# A minibinder against a Hymenobacter GIN domain protein

Target sequence: MATSPLTRLFGTAVAVALATTGALAQQRQARPVSGGFQQVESSGGIDVYLTQGPAAAVAVEAMPDALPHIVTEVRNGTLSIHWEQGFSWQKMTSWNGLSGRQRSVRVYITAPRLTGLALSGGADAHGQTPLSADDFSIQASGGSDVTLALQAKTVRAESSGGSDVTLTGKVERQDMRFSGGSDYHGFGLQSTIATISASGGSDADVWVDGELTANASGGSDLRYKGNGRLTNPRRGEDNDDIKHVR

Starting binder sequence: MSNAEKLREYLRKMGEEMLKEAKEKGLTDVDVFGSLKKNMEKSGYPLTEEERKEVFLEVLKEEVKKLNQ

Co-folded model of the target and the binder:
Amino acid sequence: MATSPLTRLFGTAVAVALATTGALAQQRQARPVSGGFQQVESSGGIDVYLTQGPAAAVAVEAMPDALPHIVTEVRNGTLSIHWEQGFSWQKMTSWNGLSGRQRSVRVYITAPRLTGLALSGGADAHGQTPLSADDFSIQASGGSDVTLALQAKTVRAESSGGSDVTLTGKVERQDMRFSGGSDYHGFGLQSTIATISASGGSDADVWVDGELTANASGGSDLRYKGNGRLTNPRRGEDNDDIKHVR
Amino acid sequence: MSNAEKLREYLRKMGEEMLKEAKEKGLTDVDVFGSLKKNMEKSGYPLTEEERKEVFLEVLKEEVKKLNQ
């Protein structure tokens, strides 16, 4: 039973050369994916780019020195993307003269159906197509930012540690919990029912046309637009951190 | 408190939370540089570019030192 999975991938992977402007030093490498997945998990500053399409595919784009140390594996319906145990790209590249472009690690993911993302340790997610789902979940922490266009029945997000979420599209229900200086940019996401909690200096912008339940505390501000009615019983005269802007 | 001190405190708190989470979740790596830079750029404190650079580098050195401990 031959070499390690990373050695076999490096030795057997067909490098897909895609034309990238000004990035001759980076390589894009296809990664075999066995098993289905509907969840994506990334950490350690490894950014993900999401496309909804009929066939699952995964490719990693990074400097050649980084590629053998990036793990992509499917376990229990989750595509997990992380650095090899005992390896630190940040320590290897800190103050080494590499530019931000040379240090970038990007994973391009196509999947027919996604139901959630979990990002941490500075890993960002970008939707390259609208994503359609019944239920969609987002967890972002440690300075991890998410930008998606969604068409779903429900979306739930928990964000902390300076992790911002920007959503566009349309859902029936959104449930958003933001803390630790994390901001929600949701004026582009139309919803009928919204439950929003913002704390610890976290700000939220929400579009709701039916019912809004909202809490804003600890120096947090919430703005909402649309025809929705705020129904939070604790909103009384003490809660001027919630503003209806249209 | 000066705008530079406000930015410094903001970035320090973020770096501490990132490292705490990384330890708690057993993350194998953390992009402290990228995250601090991104959040410095998102902050609204009115500072010159030179002042921002000084604060950023100071906080970055502190957080990288913690990672190496």

The target was a putative auto-transporter adhesin head GIN domain-containing protein from Hymenobacter. Its site combined glycine-rich loops, serines and aspartates on the adjoining strands, and a partly helical stretch from Trp83 to Leu98 bearing large hydrophobic side chains. The binder had 69 residues and three helices.

Every structure and binding effect described here was computed, not measured. Each round altered the best design so far, called the baseline, and was compared with it.

## The glycine loops and their flanks

Round 1 combined p.Ser35Lys and p.Val64Ile. Binder Ser35 had grazed target Gly122, Gly142 and Gly143, while Val64 had no lasting contact. The thing to know about this pair was that it greatly weakened the predicted interaction, and it was dropped. No reliable pose emerged. A long lysine may not have fitted against the loop backbone, though neither substitution was tested alone.

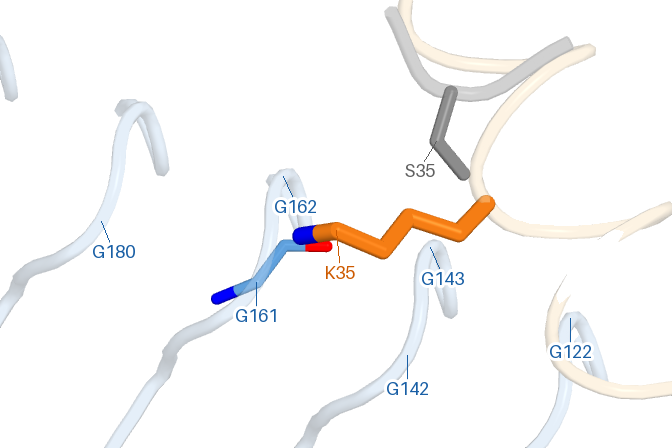
The p.Ser35Lys substitution, with the old side chain gray, the new one orange and target residues, including Gly122, Gly142 and Gly143, blue. In every panel, a dashed line is a polar contact in that particular model; the description keeps to bonds found in a majority of the models.

Round 2 made p.Glu17Arg and p.Leu60Phe. Binder Glu17 had brushed target Gly161 and Gly180, and Leu60 had rested on target Trp95. With both in the binder, predicted binding went down, so the baseline stood. The complex could not be modelled with confidence, and either the charge reversal or the bulkier ring could have been responsible.

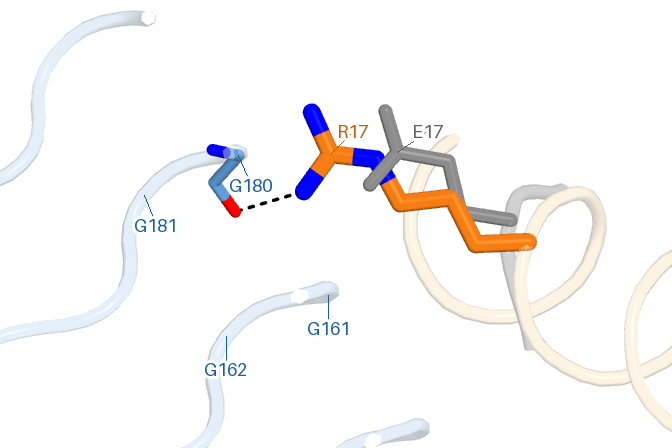
The p.Glu17Arg substitution with target Gly161, Gly162, Gly180 and Gly181.

Round 3 paired p.Asp29Glu with p.Lys38Leu. Binder Asp29 had lain against target Trp83 and Ser88, hydrogen bonding to Ser88 and the backbone of Trp89 and Gln90. Binder Lys38 had formed salt bridges with target Asp124 and Asp145 and a hydrogen bond to the Gly143 backbone. Introduced together, the substitutions gave a severely compromised predicted affinity and were discarded. The pose was uncertain. Leucine cannot pair with aspartate, and glutamate's extra methylene may have misplaced the carboxylate, so both were plausible causes.

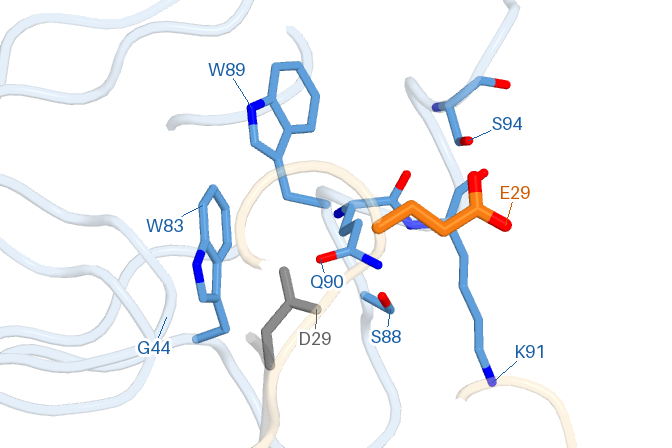
The p.Asp29Glu variant laid onto the earlier pose, with target Trp83, Ser88, Trp89 and Gln90.

## Around the start of helix 2

Round 4 tried p.Thr28Leu in the loop before helix 2. Binder Thr28 had touched target Trp83 and Gln85 and hydrogen bonded to the Trp83 backbone. This substitution was predicted to weaken the interaction sharply and was not kept. No dependable pose was found. Leucine is larger and lacks the hydroxyl, which may have disturbed either the contact or the binder's own loop.

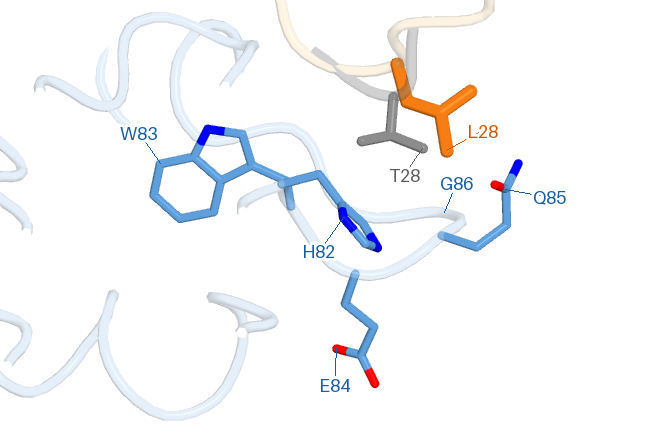
The p.Thr28Leu variant laid onto the earlier pose, with target Trp83, Glu84 and Gln85.

Round 5 combined p.Asp31Phe and p.Leu57Val. Binder Asp31 had sat against target Gly45, its backbone hydrogen bonded to that of target Gly121, and Leu57 had leaned on target Trp95. With these changes, predicted binding stayed roughly put, and the baseline was retained. Phe31 lay on target Ser120 and Gly121, Val57 had no steady partner, and the pose shifted. Binder Asp29 gained target Trp89, and Val30 gained target Trp83 and Phe87. Meanwhile, binder Met18 left target Gly142 and Thr28 left target Trp83, so gains and losses perhaps cancelled.

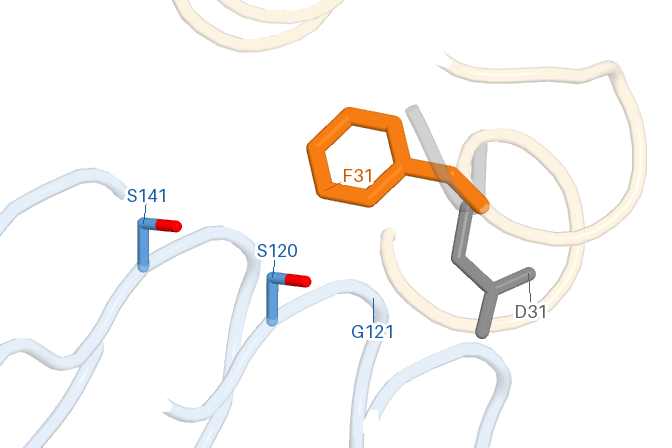
The p.Asp31Phe substitution, with the old binder laid onto the new pose, near target Ser120, Gly121 and Ser141.

Round 6 revisited p.Thr28Leu, now with p.Val32His. Binder Thr28 had contacted target Trp83 and Gln85, and the Val32 backbone had hydrogen bonded to target Gln90. The pair gave a compromised predicted affinity and was set aside. Without a trustworthy pose, the part played by histidine could not be judged.

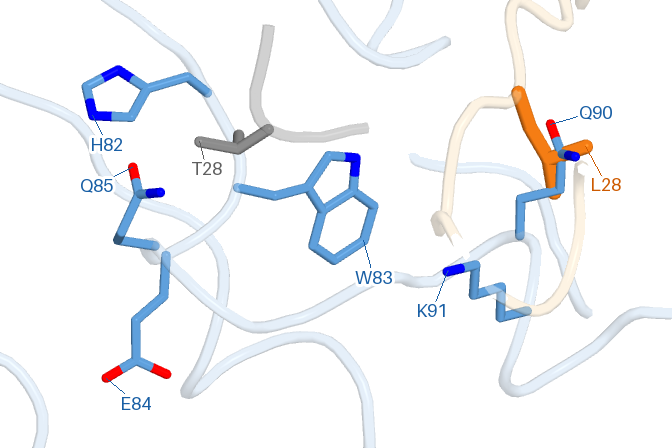
The p.Thr28Leu substitution in the double variant laid onto the earlier pose, with target Trp83, Gln85 and Gln90.

Round 7 tested p.Val32His alone, at the residue whose backbone had bonded to target Gln90. It greatly weakened the modelled interaction, leaving the baseline unchanged. The pose was again unreliable. Histidine could have made the same backbone bond, so its size or polarity was the likelier problem. Nothing in the contacts explained why the double variant had fared less badly than either single one.

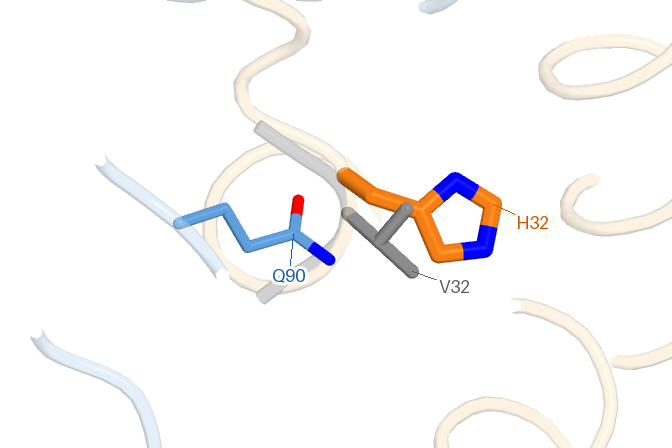
The p.Val32His variant laid onto the earlier pose, beside target Gln90.

## Helix 1 and the edges of the site

Round 8 made p.Met18Ala in helix 1, where methionine had pressed against target Gly142. Predicted binding went up, and this variant became the baseline. Ala18 had no steady target contact, and the pose shifted. Binder Thr28 let go of target Trp83 and Gln85, while Asp29 gained target Trp89 and Val30 gained target Trp83 and Phe87. Removing bulk probably let helix 2 settle against these aromatics, and the Thr28 contacts proved dispensable in that pose.

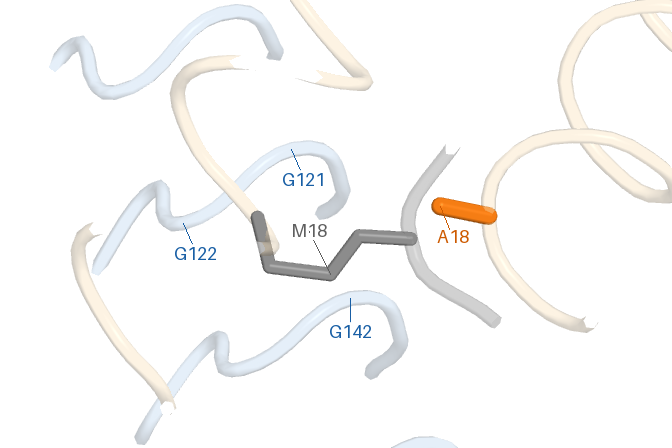
The p.Met18Ala substitution with target Gly121, Gly122 and Gly142.

Round 9 tried p.Asp29Val. Binder Asp29 now lay against target Ser88 and Trp89 and hydrogen bonded to the Trp89 backbone. With valine there, predicted affinity was compromised, so aspartate stayed. Val29 still touched Trp89 but could not form the hydrogen bond, and binder Val30 lost target Ser88. The position seemed to need a hydrogen-bond acceptor more than extra hydrophobic surface.

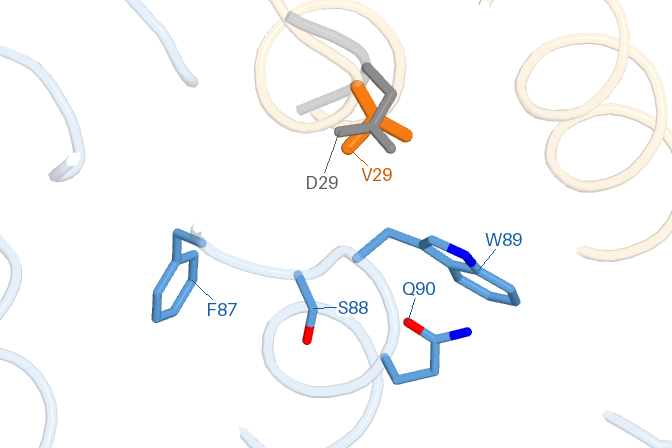
The p.Asp29Val substitution with target Phe87, Ser88, Trp89 and Gln90.

Round 10 introduced p.Glu49Arg in helix 3, where glutamate had only skimmed target Ser99. The main point was a large weakening of the predicted interaction, and the substitution was rejected. No credible pose remained. So faint a contact did not explain the result, although reversing the charge may have upset the binder's own electrostatics.

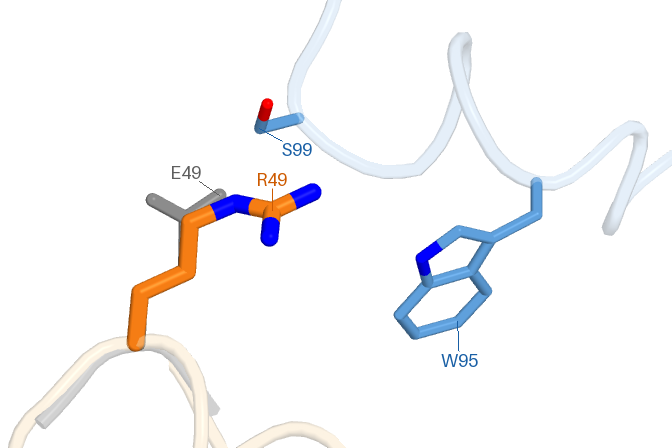
The p.Glu49Arg variant laid onto the earlier pose, with target Trp95 and Ser99.

Round 11 made p.Glu21Asp in helix 1, where glutamate had hydrogen bonded to target Ser141. Predicted binding rose greatly, and the substitution joined Ala18 in the baseline. Asp21 kept the hydrogen bond, binder Lys25 added one to the same serine, and binder Val30 reached target Gly44. The shorter side chain probably allowed a closer approach while offering the same chemistry.

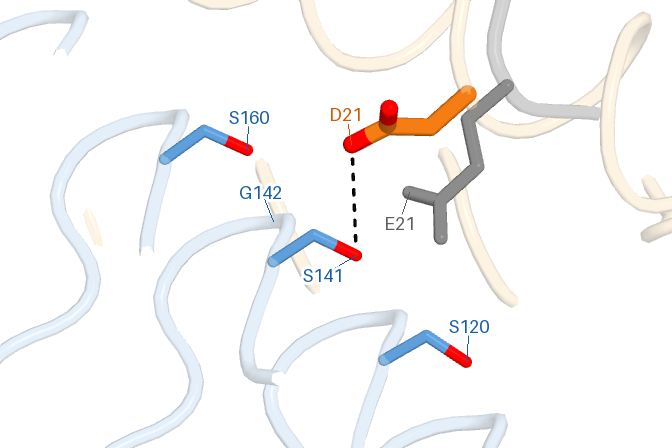
The p.Glu21Asp substitution with target Ser120, Ser141, Gly142 and Ser160.

## Helices 2 and 3 and the hydrophobic patch

Round 12 combined p.Phe33Leu and p.Arg52Lys. Binder Phe33 had rested on target Trp89 and Met92, while Arg52 had no persistent contact. Predicted affinity was essentially conserved, and neither substitution was adopted. Leu33 kept those partners and added target Thr93, and Lys52 made no steady contact either. Hydrophobic bulk at position 33 apparently sufficed without a ring.

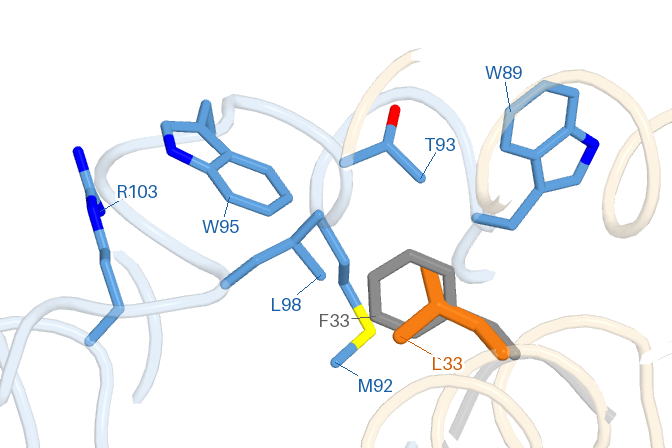
The p.Phe33Leu substitution with target Trp89, Met92 and Thr93.

Round 13 tried p.Phe56His in helix 3, where phenylalanine had no regular contact with the target. The change was predicted to weaken the interaction severely and was abandoned. His56 touched target Leu98, but binder Val30 lost target Gly44. Phe56 may have supported the binder's core, a role that suits a polar imidazole poorly.

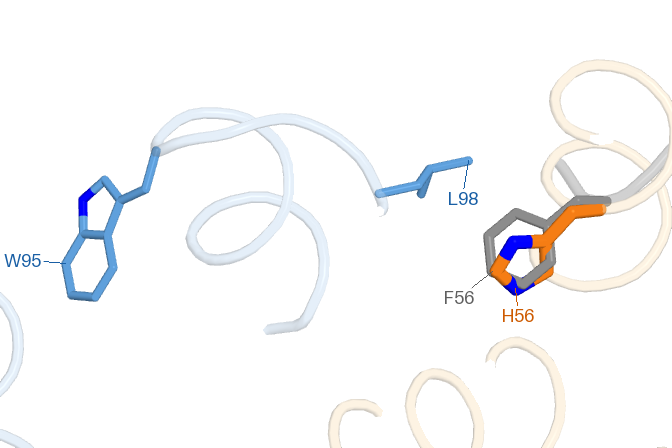
The p.Phe56His substitution with target Trp95 and Leu98.

Round 14 paired p.Gly34Phe with p.Glu62Lys. Binder Gly34 had lightly touched target Gly121, Gly122 and Gly142, and Glu62 had no stable contact. With both changes, predicted binding went up, and both entered the baseline. Phe34 lay across target Gly44, Gly45 and Met92, while Lys62 found no partner. Binder Val30 lost target Gly44, and Lys38 lost its salt bridge to target Asp145. Glycines leave backbone exposed for a flat ring to cover, which may have helped, but the substitutions were not separated.

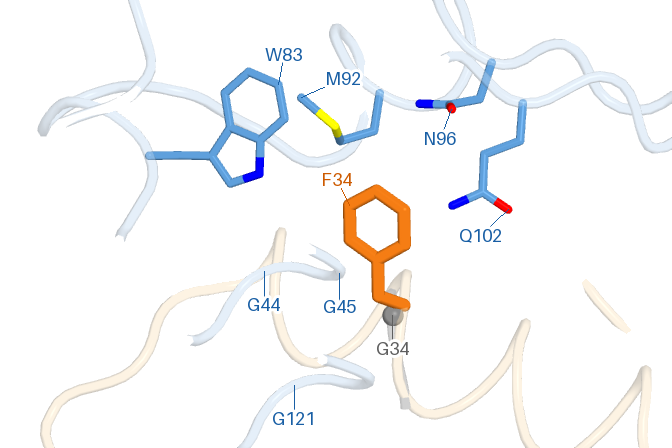
The p.Gly34Phe substitution with target Gly44, Gly45, Met92 and Gly121.

Round 15 made p.Asp29Ile and p.Lys53Ile. Binder Asp29 had contacted target Ser88 and Trp89, bonding to the latter's backbone, and Lys53 had lain along target Leu98. Together they gave a badly compromised predicted affinity and were dropped. Ile53 kept Leu98, and Ile29 touched Trp89 without the hydrogen bond. Binder Val30 lost target Ser88, and Met14 lost target Gly161. The resemblance to round 9 cast suspicion on position 29.

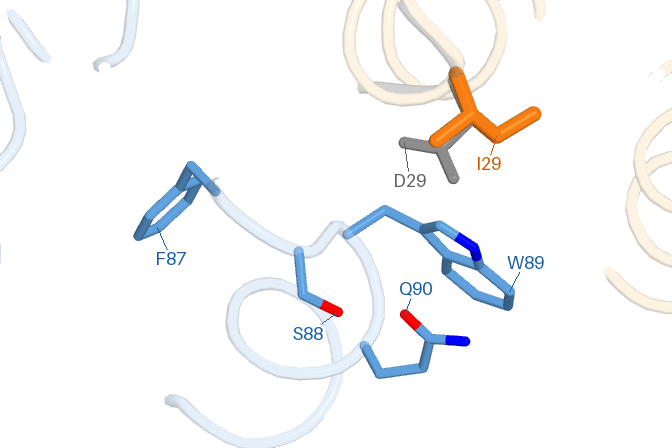
The p.Asp29Ile substitution with target Phe87, Ser88, Trp89 and Gln90.

Round 16 combined p.Glu41Asp with p.Lys53Ile. Binder Glu41 had just reached target Gln102, and Lys53 had touched target Leu98. This pair left the predicted interaction about where it was, so the baseline held. Asp41 had no steady contact, and Ile53 again met Leu98. Isoleucine thus seemed tolerable there, pointing further to Ile29 as the trouble in round 15.

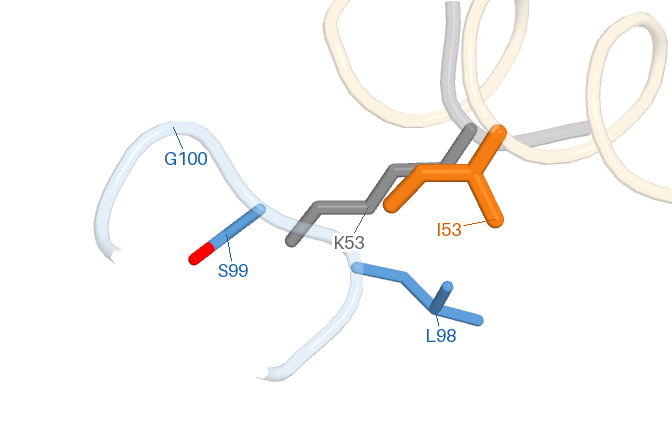
The p.Lys53Ile substitution with target Leu98, Ser99 and Gly100.

Round 17 tested p.Phe34Leu, replacing the ring that had covered target Gly44, Gly45 and Met92. Predicted binding went down, and phenylalanine was retained. Leu34 reached only Gly44. Binder Leu57 gained target Trp89, but Lys38 stopped packing against target Gly143. Leucine was probably too small to span the patch, supporting a contribution from Phe34.

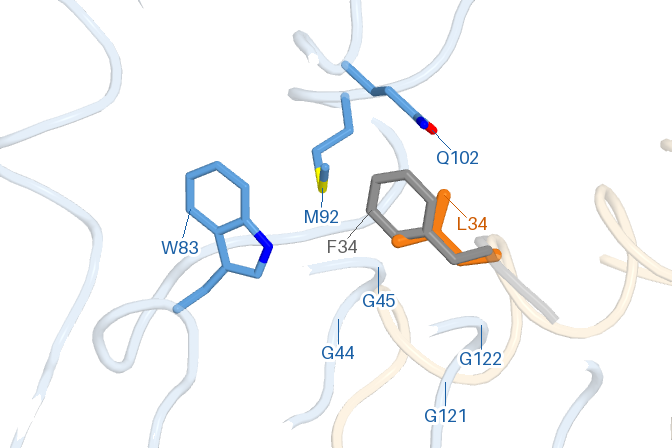
The p.Phe34Leu substitution with target Gly44, Gly45 and Met92.

Round 18 paired p.Met14Leu with p.Phe34Tyr. Binder Met14 had rested on target Gly161, and Phe34 on target Gly44, Gly45 and Met92. The variant had a compromised predicted affinity and was not carried forward. Tyr34 kept the ring's partners, and binder Val30 regained target Gly44, but Leu14 hardly reached Gly161 and binder Glu17 lost it. Either a looser helix 1 or a poorly accommodated hydroxyl could have been the cause.

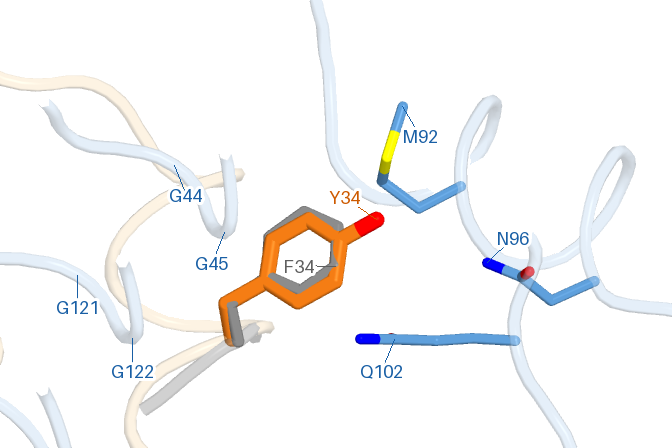
The p.Phe34Tyr substitution with target Gly44, Gly45, Met92 and Asn96.

## The whole interface

The best design came from round 14 and carried p.Met18Ala, p.Glu21Asp, p.Gly34Phe and p.Glu62Lys. It was predicted to bind far better than the starting design, with a confidently modelled interface.

Final binder sequence: MSNAEKLREYLRKMGEEALKDAKEKGLTDVDVFFSLKKNMEKSGYPLTEEERKEVFLEVLKKEVKKLNQ

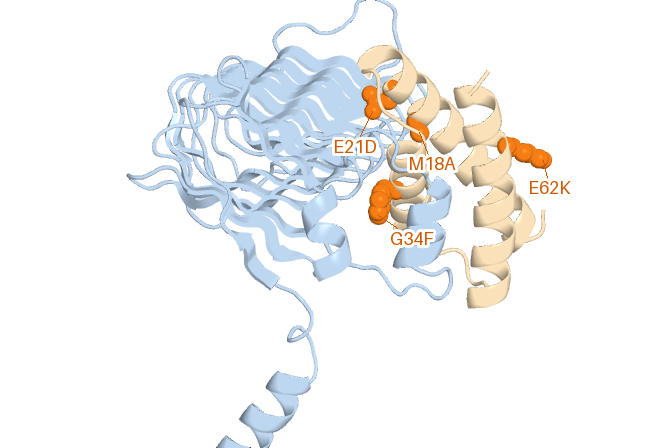
The final complex, with the target pale blue, the binder pale orange and side chains that differ from the start as orange spheres.

The predictions favored a binder with helix 2 carrying most of the interface. Its hydrophobic side used Val30 against target Trp83, Phe87 and Met92, phenylalanine or leucine at 33 against target Met92 and Thr93, and phenylalanine at 34 over target Gly44 and Gly45. Its polar contacts came from Asp29 at the target Trp89 backbone, Ser35 at the target Gly142 backbone, Lys38 at target Asp124, and Lys42 at target Asp145 and Asp164, though only Asp29 among these was varied alone.

In helix 1, the models preferred a small residue at 18 and a short acid at 21, which shared target Ser141 with binder Lys25. Helix 3 supplied largely nonpolar contacts, with Lys53 and Leu57 on target Leu98, and Leu60, Lys61 and Val64 on target Trp89.

The predictions argued against branched hydrophobic residues at binder position 29, leucine at 28 or 34, histidine at 32 or 56, and arginine at 49. Positions 49 and 56 showed that even residues with little or no target contact could be costly to change.